# Side-chain edits in a nanobody against a GIY-YIG domain-containing protein

The starting design is a nanobody modelled with all three CDR loops and part of its framework against its target, a GIY-YIG domain-containing protein. Every structure and change in binding described here is predicted, not measured.

Target sequence: MFFCYIARCSDESLYVGSCADLRLREVRHNAGAGALYTKYRRPVRIVYSESFASRKDAVKREMQIKKWRREKKENLIKFGHPNGEINF

Starting design: QVQLQESGGGLVQPGGSLRLSCAASGFTIEDDRMSWVRQAPGEGREWVSSIGLFSGETYYADSVKGRFTIARDNVKNTLYLLMDSLKSDDTAVYYCARRSPSTPRYSSWGQGTQVTVSS

Predicted complex (target, then binder):
């Protein structure tokens, strides 16, 4: 099981990543061992995730979401859809 | 097996308060996005509030913002909705819903608890 995730940094910026273990990844970010971007923007909180059977698919989704404007990322976090729709 | 059980609904006067509870089993409530969704008679479902995974950012529909508070007790594995300043428009069945990370829709629902606000 692999994940694509969005994390909120201390400066309210968003970081998009992928991992095999969400809690371990959050711990690594907050220990300063995650990424250069997050090292100086701690504490970092994972606020959204999607799961995948393969690492390749998680990375593909990560690359897709990274390109989105902030509003689409915030909609994804808040509503689970980049356009603000809610799928019941 | 995943189970969600709502409780705490009832009859209350306008301006009153209620606390809804949702006891969860079969998963760790902190690991998933949890939501309250309501449905008034003859209407579609309306999203009310959500709490995110881990640290738990909270989100509210405009219609309830400032009046309702979503909260989570990770030890009891229980989700709450604290409802203040209730209005007749808040009358509905309130559902606790889980959104797992593998799907863009809610994967598990409770059976609901009735909230009735009447003068």
């Amino acid at each position: 099981m692999f994940f694509c995730y969005i994390a909120r940094c201390s400066d309210e910026s968003l970081y998009v990543g992928s991992c095999a273990d969400l809690r371990l990844r959050e711990v690594r970010h907050n220990a300063g061992a995650g990424a250069l971007y997050t090292k100086y923007r701690r504490p970092v909180r994972i606020v959204y995730s999607e799961s995948f059977a393969s690492r390749k698919d998680a990375v593909k989704r990560e690359m897709q979401i990274k390109k989105w404007r902030r509003e689409k990322k915030e909609n994804l976090i808040k509503f689970g859809h980049p356009n603000g729709e809610i799928n019941f | 097996q995943v189970q969600l059980q709502e409780s705490g609904g009832g009859l209350v006067q306008p301006g009153g308060s209620l606390r809804l509870s949702c006891a969860a089993s079969g998963f760790t409530i902190e690991d998933d996005r949890m939501s309250w969704v309501r449905q008034a008679p003859g209407e579609g479902r309306e999203w009310v509030s959500s709490i995110g995974l881990f640290s738990g950012e909270t989100y509210y529909a405009d219609s309830v913002k400032g009046r309702f508070t979503i909260a989570r007790d990770n030890v009891k594995n229980t989700l709450y909705l604290l409802m203040d300043s209730l209005k007749s428009d808040d009358t509905a069945v309130y559902y606790c819903a889980r959104r797992s990370p593998s799907t863009p829709r809610y994967s598990s629902w409770g059976q609901g608890t009735q909230v009735t606000v009447s003068s």

Numbering is sequential along each chain and follows no antibody scheme. In CDR1, Glu30 and Asp31 form salt bridges with target Arg23. CDR2 lies across that residue's helix and the target strand carrying Val47 and Tyr48, while CDR3 reaches target Ser51, Gly80 and Asn87. Framework residues Val37, Arg45, Trp47 and Trp109 gather around target Phe88.

Variant 1. Glu30Gln changes a salt-bridge partner of target Arg23, and Phe54Asp replaces a CDR2 ring resting on target Leu22, Arg23 and Ile46. Against the starting design, the variant loses heavily on predicted affinity. Its placement on the target is too uncertain for contacts to explain why.

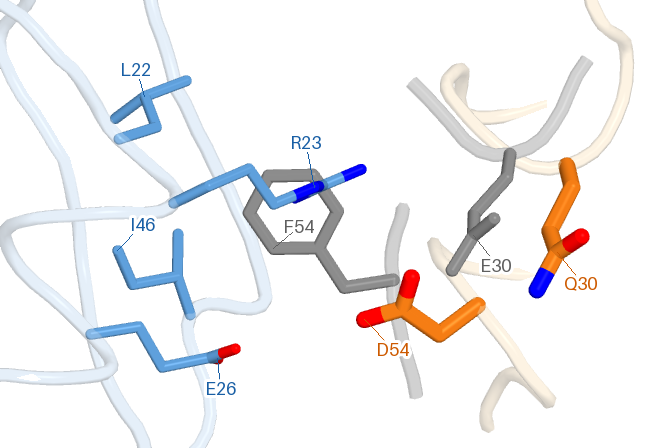
Glu30Gln and Phe54Asp near target Leu22, Arg23 and Ile46, with old side chains gray, new ones orange and target residues blue. In every panel, a dashed line is a polar contact in that particular model; the text follows the consensus of the predictions, so the two can differ.

Variant 2. In CDR1, Asp32Tyr changes a residue without steady contact, and Arg33His replaces one that hydrogen-bonds to the backbone of target Ile77 and Lys78. Under these edits, predicted binding is better, and both carry forward. Tyr32 remains unengaged and His33 only grazes the target, but binder Arg99 gains a hydrogen bond to target Ile77, and binder Tyr106 engages target Ile86 and Asn87. The benefit may therefore come indirectly, through CDR3.

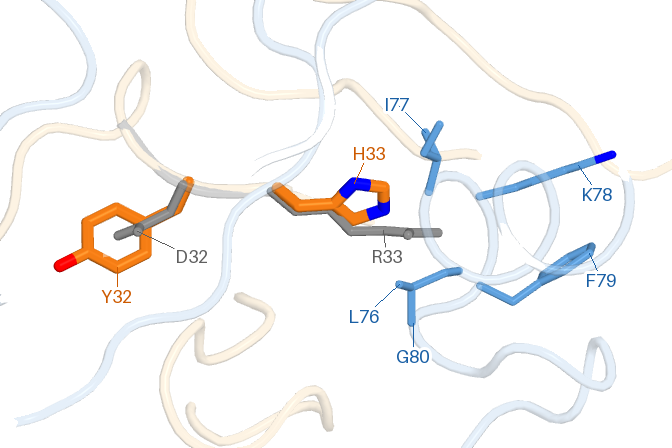
Asp32Tyr and Arg33His near target Ile77, Lys78 and Phe79.

Variant 3. Leu53Gly removes a CDR2 side chain lying against target Val47 and Tyr48. Tyr106Trp enlarges a CDR3 residue that touches target Ile86 and Phe88 and pairs backbones with Asn87. Together they greatly weaken modelled binding. Trp106 still reaches target Asn87 and Phe88, but Gly53 holds nothing, the nanobody shifts and both salt bridges to target Arg23 break. Lost hydrophobic packing may contribute.

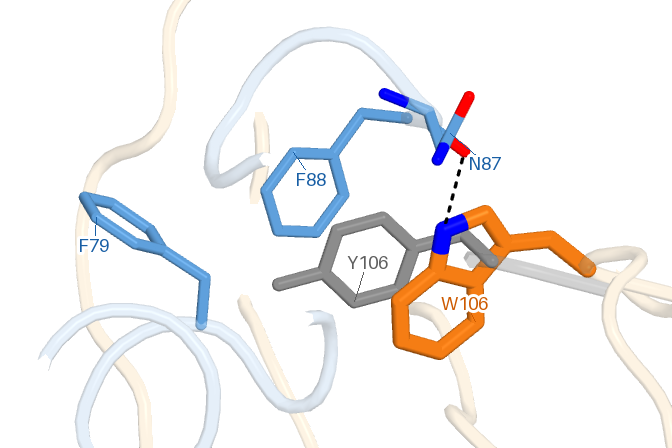
Tyr106Trp near target Phe79, Asn87 and Phe88, with the old binder laid onto the new pose.

Variant 4. Pro101Leu changes a CDR3 residue that sits against target Glu50 and pairs backbones with Ser51, while Tyr106Gln removes the ring beside target Ile86 and Phe88. These edits likely make a much looser binder than the running best. The pose shifts, Leu101 only brushes the target and Gln106 has no stable contact. Both backbone bonds disappear, suggesting that CDR3 loses two anchors.

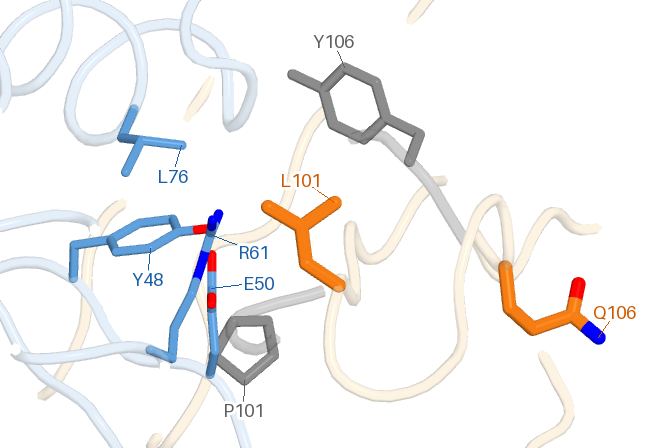
Pro101Leu and Tyr106Gln with target Glu50, Arg61 and Leu76, the old binder overlaid on the new pose.

Variant 5. In CDR3, Ser102Glu changes a residue whose backbone bonds to target Ser51, and Pro104Met replaces one that just reaches target Gly80. Against the running best, the variant wins on predicted affinity, and both edits are kept. Glu102 only skims target Ser51, while Met104 settles against target Tyr48. Flexible, nonpolar methionine suits an aromatic neighbour, though neither edit is tested alone.

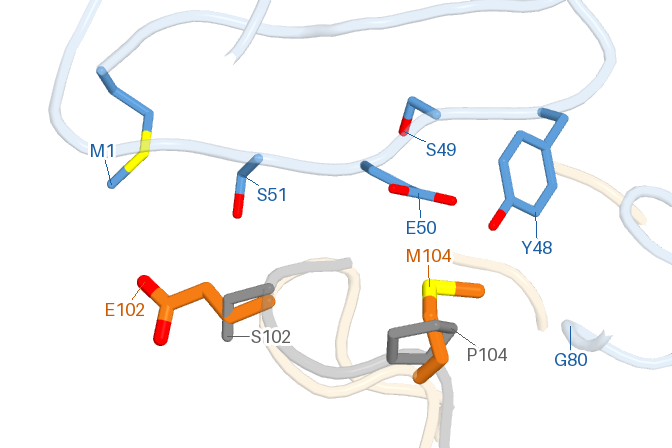
Ser102Glu and Pro104Met near target Tyr48, Ser51 and Gly80.

Variant 6. Phe54Asp, now alone, replaces the ring covering target Leu22, Arg23 and Ile46. Under this edit, computed binding is far worse. Asp54 forms a salt bridge with target Arg23 but sits near the negative Glu26. The new ion pair apparently cannot repay that repulsion and the lost nonpolar packing.

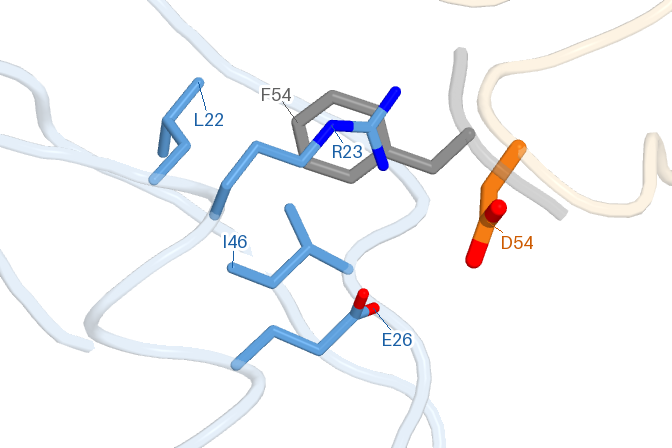
Phe54Asp among target Leu22, Arg23, Glu26 and Ile46.

Variant 7. Arg99Leu changes a CDR3 residue in light contact with target Tyr48 and Leu76 through Gly80. The edit weakens predicted binding. Leu99 grazes only target Gly80, and binder Tyr106 loses its packing against target Phe88. Arginine's reach and hydrogen-bond donors probably suit this stretch of target backbone better.

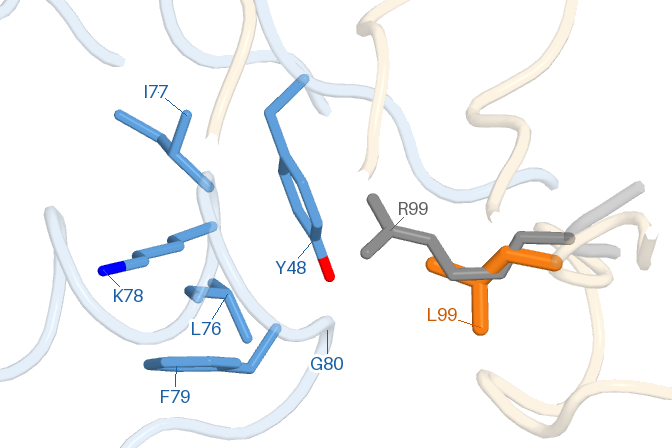
Arg99Leu near target Tyr48 and Leu76 through Gly80.

Variant 8. Tyr59Arg replaces a CDR2 ring leaning on target Lys78, and Arg105Ser shortens a CDR3 residue brushing target Asn87 and Phe88. The pair is expected to make a much looser binder. Ser105 fits against target Asn87, while Arg59 pairs with target Glu74 but approaches the positive Arg8 and Lys78. Repulsion may again outweigh a new salt bridge.

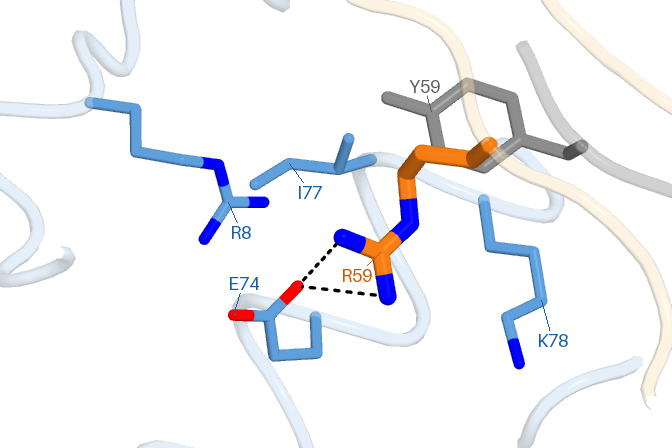
Tyr59Arg among target Arg8, Glu74 and Lys78.

Variant 9. Phe54Tyr adds a hydroxyl to the ring on target Leu22, Arg23 and Ile46, and Pro101Thr replaces the proline against target Glu50 and Ser51. The variant roughly ties with the running best on predicted affinity and is not kept. Tyr54 retains the same partners, and Thr101 preserves the backbone bond to target Ser51 while adding a side-chain hydrogen bond. Both seem to conserve the interactions that matter.

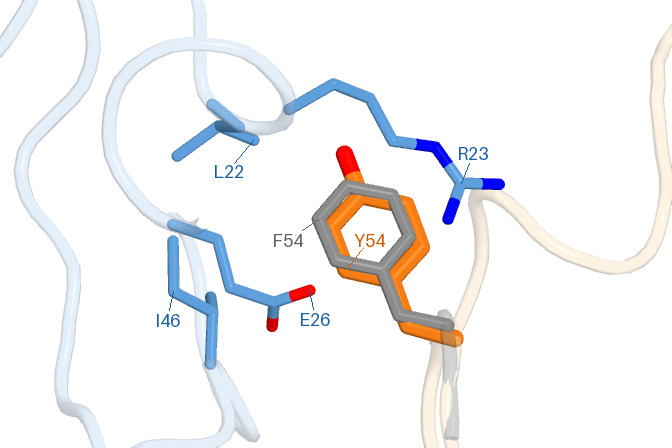
Phe54Tyr beside target Leu22, Arg23 and Ile46.

Variant 10. Leu53Lys puts a charge where leucine meets target Val47 and Tyr48, and Glu102Asp shortens a residue skimming target Ser51. Under these edits, predicted binding is far worse. No reliable pose emerges, so the cost of burying lysine against a nonpolar surface is only a possible explanation.

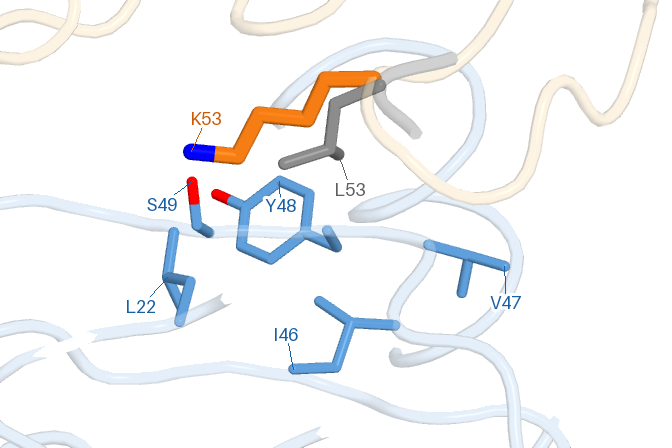
Leu53Lys near target Val47 and Tyr48, with the variant laid onto the earlier design's pose.

Variant 11. Leu53His changes the same leucine on target Val47 and Tyr48, while Ser55Ala removes a CDR2 hydroxyl beside target Arg45. The edits sharply weaken modelled binding. Ala55 keeps its contact, but His53 lies against target Ile46 instead, and binder Pro101 loses its packing on target Glu50. A polar ring probably fits leucine's space poorly.

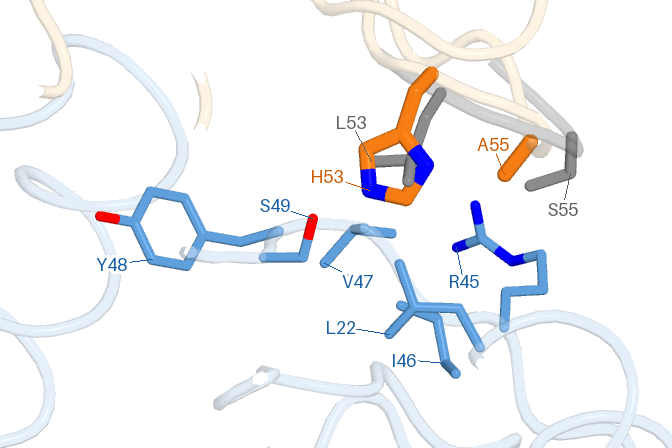
Leu53His and Ser55Ala along target Arg45 through Ser49.

Variant 12. Gly52Thr adds a side chain at a CDR2 position with no steady target contact. It is predicted to make a tighter binder, which becomes the running best. Thr52 rests against target Val47, suggesting that a small branched side chain fills unused space without displacing its neighbours.

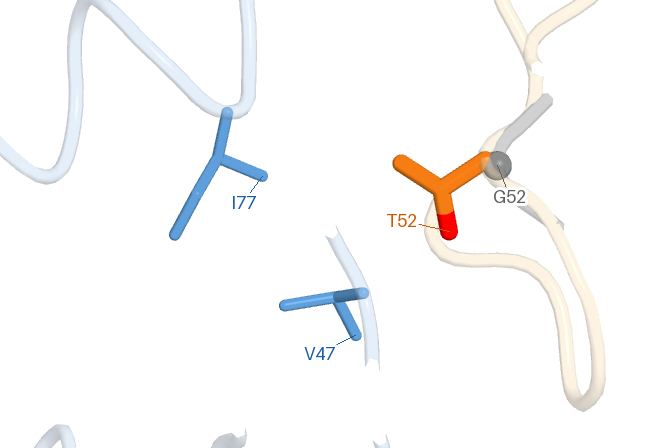
Gly52Thr near target Val47 and Ile77.

Variant 13. Thr52Val swaps a hydroxyl for a methyl beside target Val47, and Leu53Phe enlarges the residue on target Val47 and Tyr48. Against the running best, the variant loses heavily on computed affinity. Val52 keeps its partner, while Phe53 spreads over target Leu22, Ile46, Tyr48 and Ser49. Binder Asp31, Phe54 and Pro101 each lose an interaction, so the extra bulk may disturb the surrounding fit.

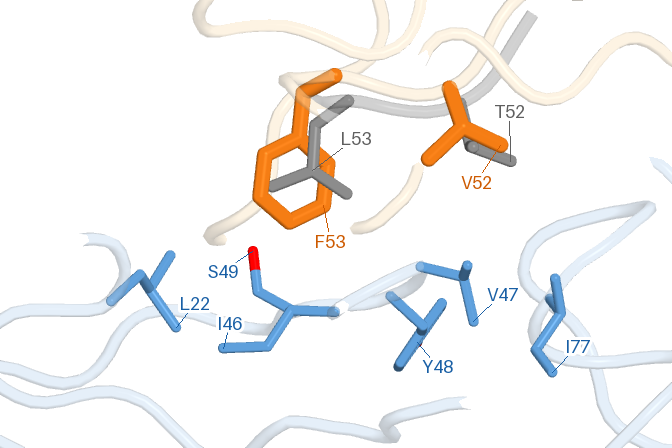
Thr52Val and Leu53Phe near target Leu22 and Ile46 through Ser49.

Variant 14. Leu53Thr shortens the side chain on target Val47 and Tyr48, and Tyr106His changes the residue touching target Ile86 and bonded to Asn87. Under these edits, predicted binding is much worse. Thr53 only grazes the strand, and His106 bonds to the backbone of target Asn87 but no longer covers Ile86. Reduced nonpolar contact at either site could be responsible.

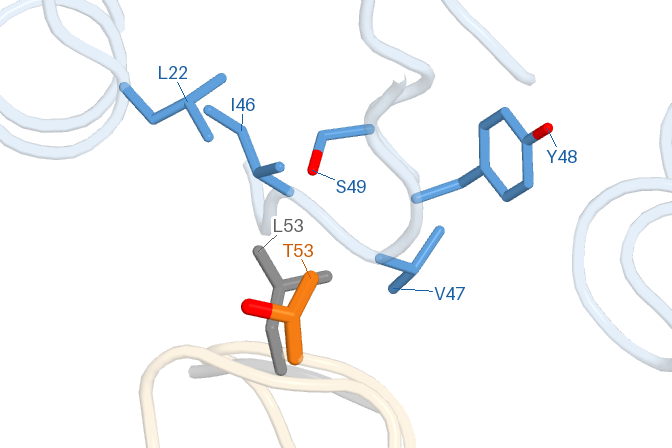
Leu53Thr beside target Ile46 through Ser49.

Variant 15. Glu57Asp shortens a CDR2 acid that lies against target Arg8 and Val47 and forms salt bridges with target Arg8 and Arg45. It leaves predicted binding essentially unchanged and is not kept. Asp57 gives up the packing but retains both bridges, suggesting that charge matters more than length here.

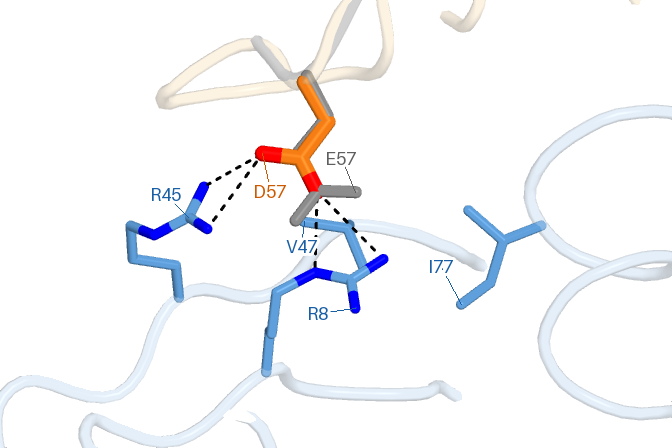
Glu57Asp near target Arg8, Arg45 and Val47.

Variant 16. Leu53Gly removes the side chain on target Val47 and Tyr48, while Glu57Asp again shortens the partner of target Arg8 and Arg45. Together they likely make a far looser binder. Gly53 merely brushes target Ile46, Asp57 bridges only to target Arg45, and contacts with target Arg23 and Ser51 are lost elsewhere. Since Glu57Asp alone is tolerated, losing leucine is the probable cause.

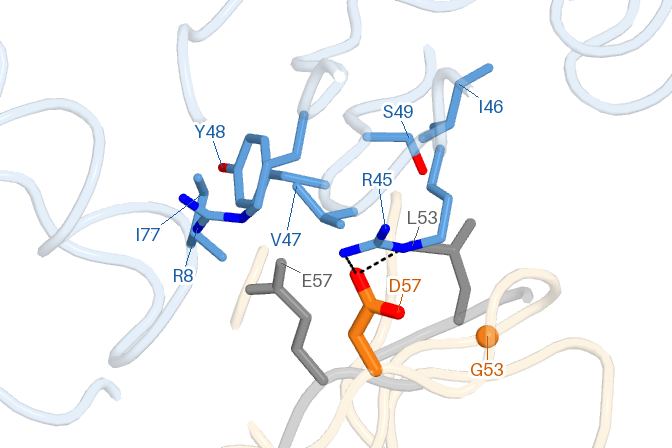
Leu53Gly and Glu57Asp near target Arg8, Arg45, Val47 and Tyr48.

The overall best is variant 12, which carries Asp32Tyr, Arg33His, Gly52Thr, Ser102Glu and Pro104Met. It is predicted to bind far better than the starting design, with a confidently modelled interface.

Final design: QVQLQESGGGLVQPGGSLRLSCAASGFTIEDYHMSWVRQAPGEGREWVSSITLFSGETYYADSVKGRFTIARDNVKNTLYLLMDSLKSDDTAVYYCARRSPETMRYSSWGQGTQVTVSS

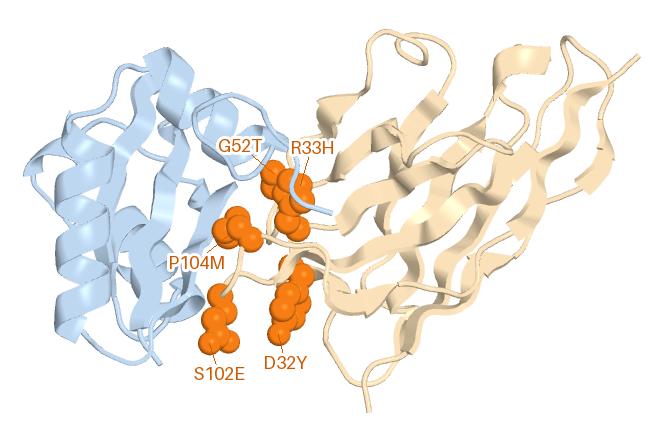
The final complex, with the target pale blue, the binder pale orange and side chains that differ from the start as orange spheres.

Against this target, the predictions favor a closely fitted, largely nonpolar CDR2: threonine at 52 on target Val47, leucine at 53 on target Val47 and Tyr48, and an aromatic ring at 54 over target Leu22, Arg23 and Ile46. Every variant replacing binder Leu53 fares far worse, though each includes a second edit. Around this core, the favored designs keep acids at 30 and 31 for target Arg23, an acid at 57 for target Arg8 and Arg45, and tyrosine at 59 against target Lys78.

In CDR3, the predictions favor Arg99, a residue at 101 that preserves the backbone bond to target Ser51, Met104 on target Tyr48 (introduced with binder Glu102), and Tyr106 along target Ile86 and Asn87. The framework contacts around target Phe88 remain untested. The predictions argue against shrinking, enlarging or charging binder position 53, and against trading an aromatic contact for a salt bridge beside a like charge.